# Mutating a minibinder against an Actinomycetota nucleotidyltransferase domain-containing protein

Target sequence: MRRIKSSGSAKIISLDTKALREELEKMAGQLADQRDEVKAVYLIGSLARGDHTGFSDADILIILRDSDLNPIERIRTYIPYFDLPVGVDLLVYCDDEFNEILAQGNPMVEKMIRERQQLA

Starting binder: PEIREYTSQGYRFRFIRTKDGWLIYDIVKDENGKEVPVPLVEEPFKDKISLETIVMNLVAWRKVLDRR

The site comprised a target helix bearing P71, I72, I75, R76 and I79, a strand running from V88 to Y93, and an acidic patch formed by D96, E97 and E100. The 68-residue binder met it mainly through a long loop and the helix that followed.

All structures were modelled, and each mutation's effect was inferred from computation rather than measured. Each step mutated the incumbent, the best design so far.

## Step 1: L58N

Relative to the starting design, L58N lowered predicted affinity and was discarded. Both residues rested against target P71 from the binder helix, but a polar amide probably suited that nonpolar ring less well than leucine.

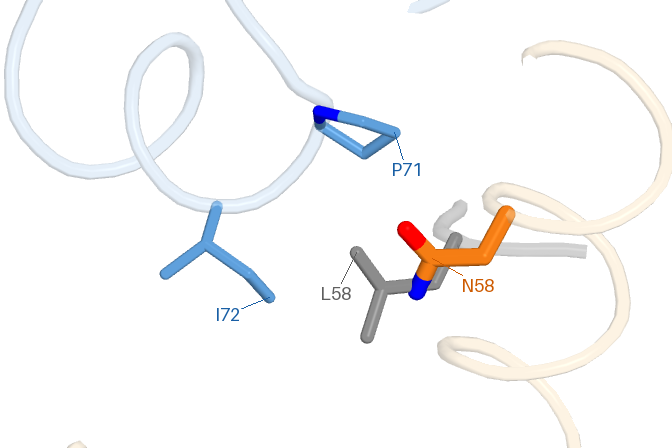
L58N near target P71 and I72, with the old side chain gray, the new one orange and target residues blue. Dashes in these pictures mark polar contacts in a single prediction; a bond that most other predictions lack is treated as absent in the text.

## Step 2: I54W

The modelled grip of the I54W variant loosened sharply, so isoleucine stayed. This helix residue had only grazed target I72 and I75, yet with tryptophan the binder could not be placed reliably. There may have been no room for an indole.

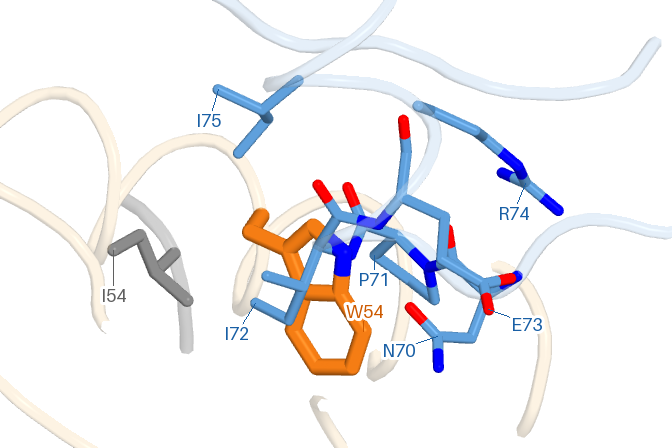
I54W near target P71, I72 and I75, with the variant laid onto the earlier pose.

## Step 3: E43Q

For predicted binding, E43Q was neutral, and it was not kept. Both loop residues hydrogen-bonded to target R76 through the binder backbone, which may explain why the charge mattered little.

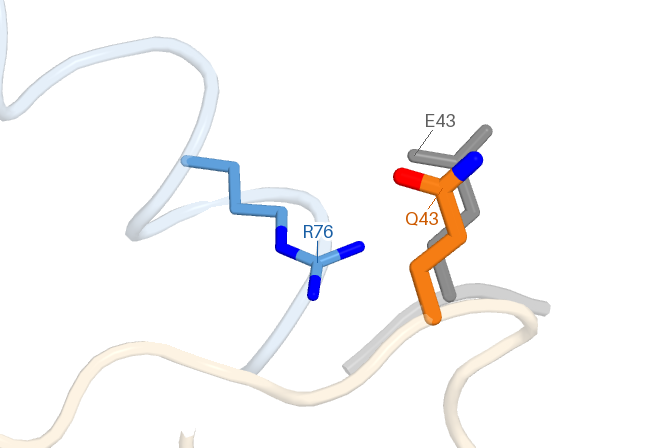
E43Q beside target R76.

## Step 4: L58R

L58R was expected to weaken binding greatly and was rejected. Leucine had lain against target P71, whereas arginine yielded no dependable complex. A long, charged side chain was presumably hard to accommodate in this nonpolar spot.

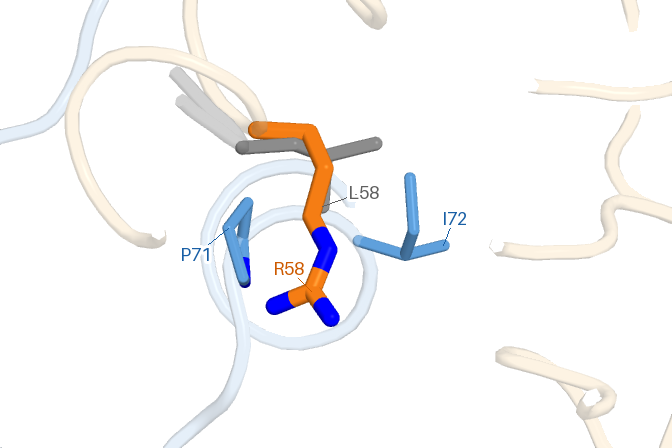
L58R near target P71 and I72.

## Step 5: I49Q

Against the incumbent, I49Q raised predicted affinity and was carried forward. Isoleucine in the binder loop had leaned on target D89; glutamine hydrogen-bonded to the backbone of target L90 and touched L91. Elsewhere, binder K48 gained a salt bridge to target D57. A longer, more flexible side chain may have fitted the target strand better than branched isoleucine.

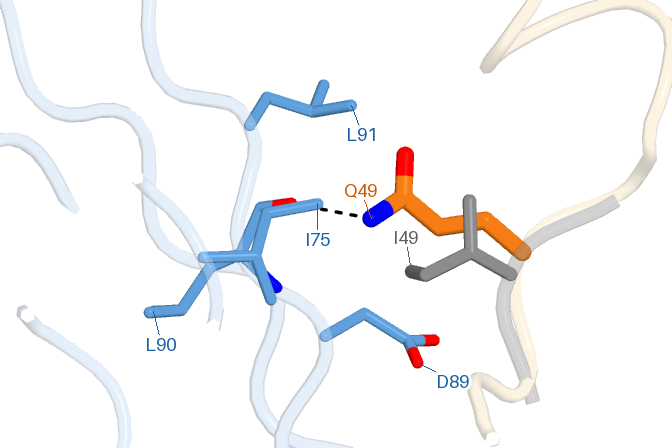
I49Q near target D89, L90 and L91, with the old binder laid onto the new pose.

## Step 6: N57Y

With N57Y, the computed grip loosened, and the incumbent stood. Asparagine in the binder helix had contacted target P71 and Y93; tyrosine met L91, Y93 and I101. Binder Q49 and Q9 lost their hydrogen bonds to target L90 and Q104, suggesting that the bulky ring disturbed the wider fit.

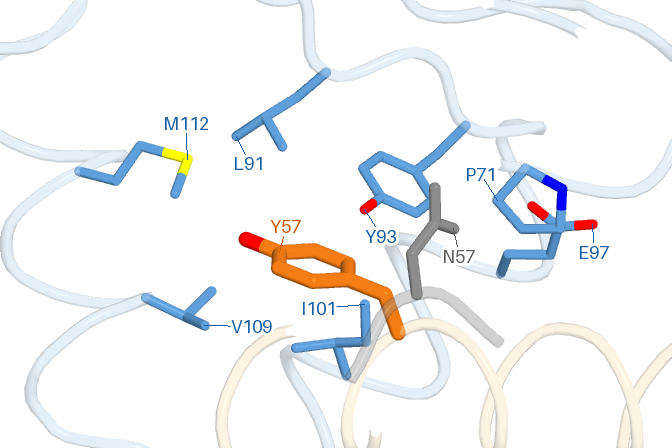
N57Y among target P71, L91, Y93 and I101.

## Step 7: P44H

P44H was detrimental to predicted binding and was dropped. The proline backbone had hydrogen-bonded to target R76. Histidine made no lasting contact, and binder E43 also lost its bond to R76. The rigid proline probably helped shape this loop.

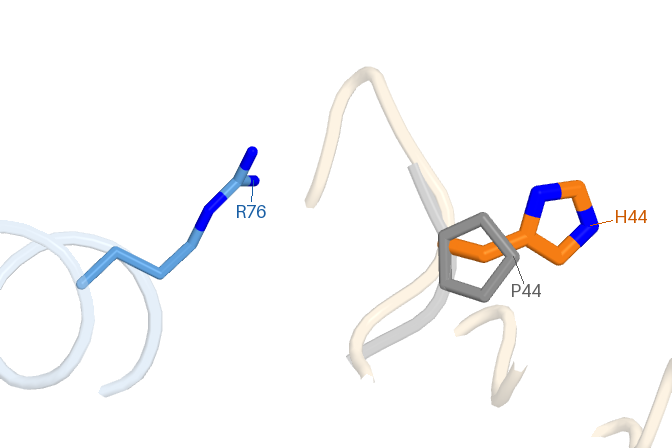
P44H beside target R76.

## Step 8: F45W

F45W was expected to leave binding much as it was, so phenylalanine remained. This loop residue had covered target I72 and I75, while tryptophan retained only I72. The larger ring apparently added nothing useful.

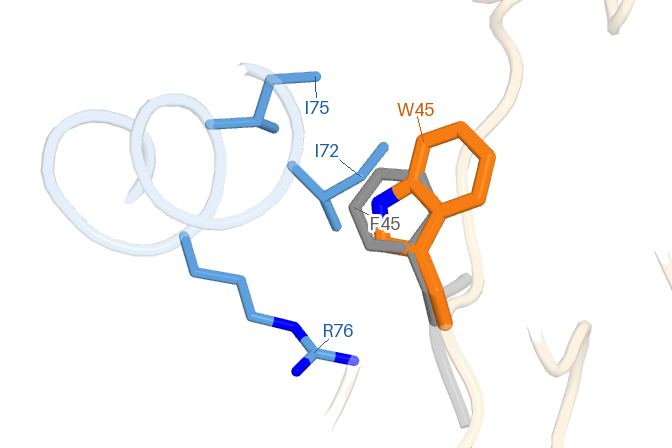
F45W near target I72, I75 and R76.

## Step 9: L40A

Compared with the incumbent, L40A lowered predicted affinity steeply and was discarded. Leucine had both nestled against target N70 and made a backbone hydrogen bond to it; alanine scarcely reached it. The larger side chain may have held the binder loop where its backbone could bond.

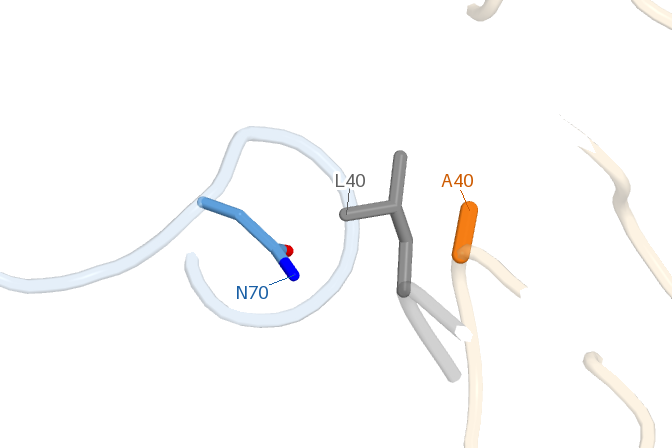
L40A beside target N70.

## Step 10: T53D

The modelled grip of the T53D variant neither tightened nor loosened, and it was set aside. Threonine in the binder helix had skimmed target L91 and M108, and aspartate skimmed only M108. So light a contact seemingly tolerated a charge.

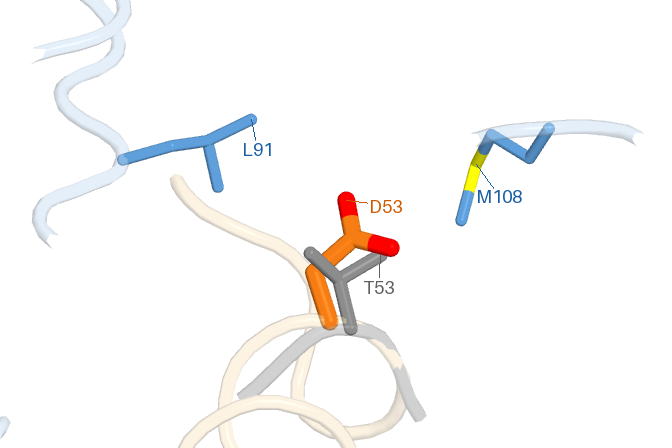
T53D near target L91 and M108.

## Step 11: N57Q

For predicted binding, N57Q was beneficial, making I49Q/N57Q the incumbent. Glutamine preserved the contacts with target P71 and Y93, added L91, and hydrogen-bonded to the backbone of target V92. One extra methylene probably brought the amide within reach of the strand without the bulk of tyrosine.

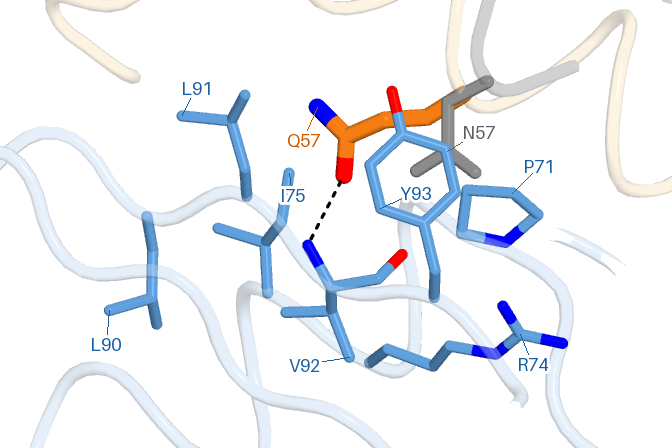
N57Q among target P71, L91, V92 and Y93.

## Step 12: Q49M

Q49M was expected to leave binding unchanged and was not adopted. Methionine traded the hydrogen bond to target L90 for packing against target I75 and D89. That bond was therefore replaceable, and the reach and flexibility shared by both residues may have mattered more.

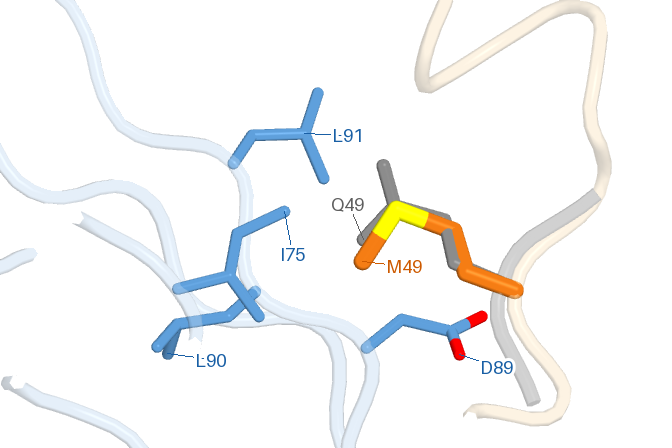
Q49M near target I75, D89 and L90.

## Step 13: K48E

K48E kept predicted affinity at the incumbent's level, and lysine stayed. Reversing this loop charge removed the salt bridge to target D57 and left no stable contact. The bridge apparently contributed little, as is common for ion pairs exposed to water.

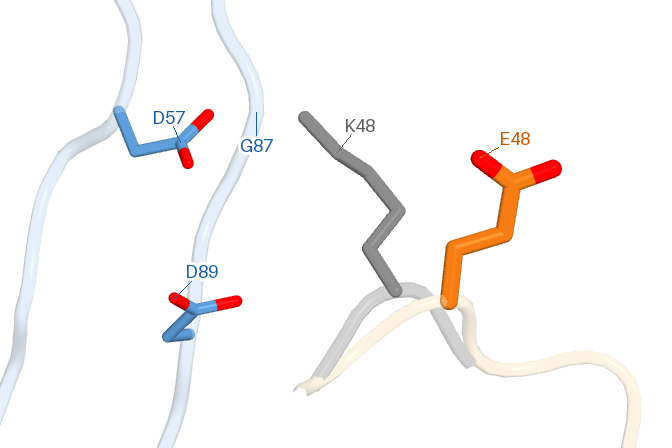
K48E near target D57, G87 and D89.

## Step 14: L58P

The computed grip of the L58P variant loosened drastically, and it was rejected. Contact with target P71 vanished, the binder shifted, and binder L40 let go of target N70. Proline lacks a backbone amide hydrogen, so it probably distorted the helix besides removing leucine's nonpolar contact.

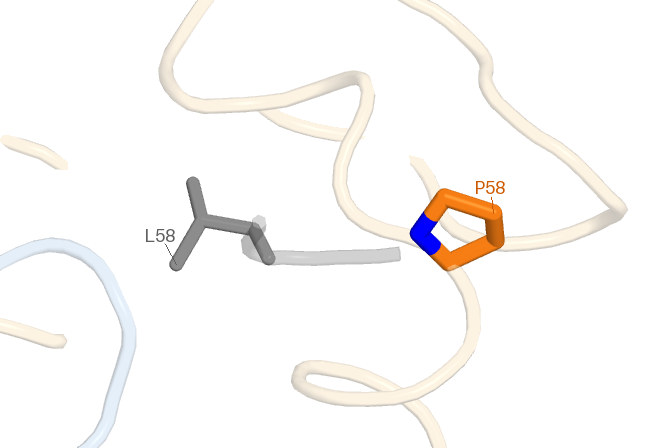
L58P, with the old binder laid onto the new pose and no target residue near enough to draw.

## Step 15: V64Y

V64Y was detrimental to modelled binding, so valine remained. Both helix residues touched target D96 and E97, but with tyrosine, binder R68 lost its salt bridges to target D66 and D96, and binder K63 no longer packed against target E100. The ring may have crowded its neighbours away from the acidic patch.

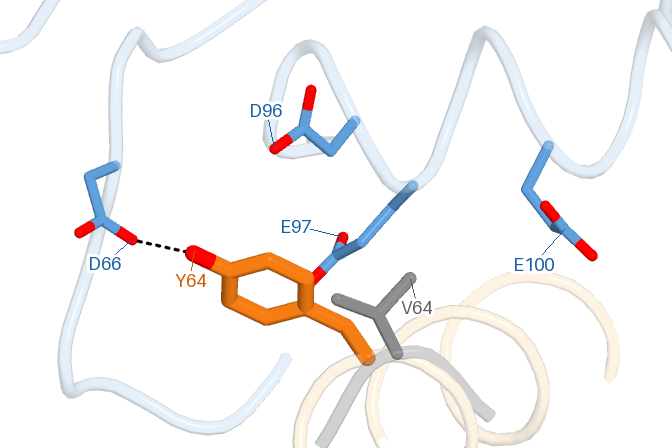
V64Y among target D66, D96, E97 and E100.

## Step 16: T53A

T53A was expected to make little difference to binding and was not kept. Threonine by now rested on target L91, which alanine only brushed. As with aspartate, the result suggested an undemanding helix position.

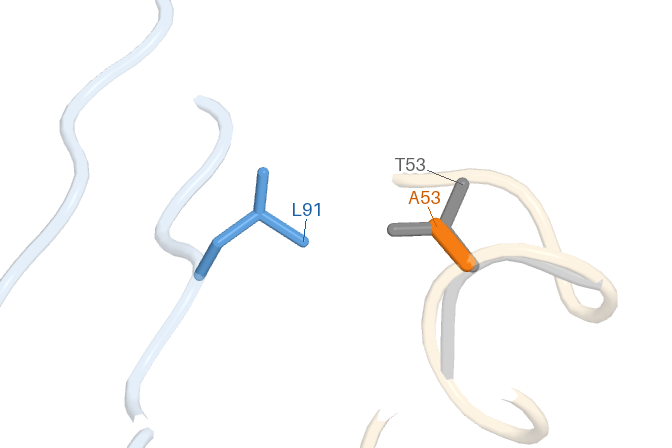
T53A beside target L91.

## Step 17: D47Y

With the incumbent as the baseline, D47Y raised predicted affinity and joined I49Q/N57Q. Aspartate in the binder loop had hardly reached target I75, whereas tyrosine lay against target R76 and I79. An aromatic ring can cover both an arginine and an aliphatic side chain, a plausible source of the gain. Binder L40 also gained contact with target I72, and binder Q49 a hydrogen bond to the backbone of target V88.

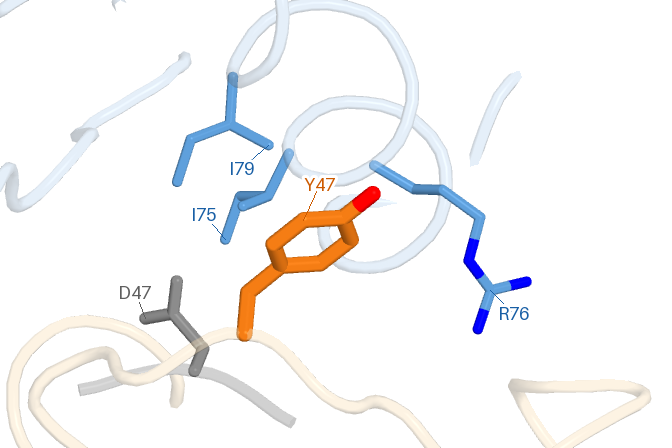
D47Y near target I75, R76 and I79.

## Step 18: V41W

With V41W, the modelled grip was about the same, and the incumbent stood. Valine in the binder loop had touched target I72; tryptophan met target E73 and R76 instead. Losses elsewhere, including binder L58's contact with target I72, may have offset any gain.

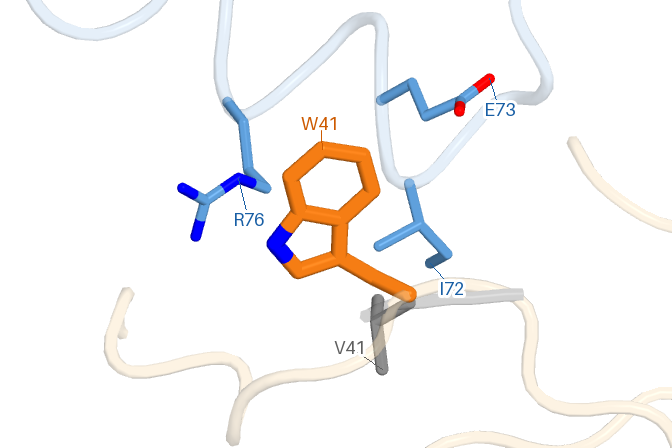
V41W near target I72, E73 and R76.

## D47Y/I49Q/N57Q

The best design overall was D47Y/I49Q/N57Q. It had a confidently modelled interface and was predicted to bind far better than the starting design.

Final binder: PEIREYTSQGYRFRFIRTKDGWLIYDIVKDENGKEVPVPLVEEPFKYKQSLETIVMQLVAWRKVLDRR

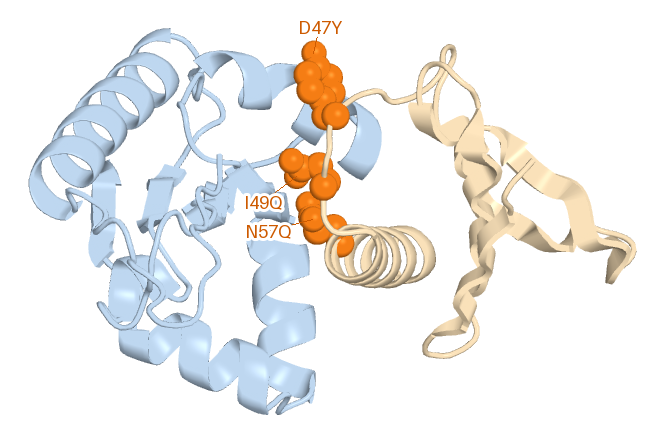
The final complex, with the target pale blue, the binder pale orange and the D47Y/I49Q/N57Q side chains as orange spheres.

The predictions favored a binder that covered target P71, I72 and I75 with nonpolar side chains, supplied here by I24, L40, V41, F45, I54, L58 and W61. They preferred tyrosine to aspartate at binder position 47, against target R76 and I79. Along the target strand, they favored glutamine at binder position 57, reaching the backbone, and a long, flexible residue at 49, either glutamine or methionine. At the acidic patch, a compact binder V64 sat alongside the salt bridges of K63, R67 and R68, although those charges were never varied.

Binder positions 41, 43, 45, 48 and 53 tolerated the mutations tried without improving. The predictions argued against large aromatic rings at 54, 57 and 64, shortening L40 to alanine, replacing P44 with histidine, and placing a polar residue, a charge or proline at 58.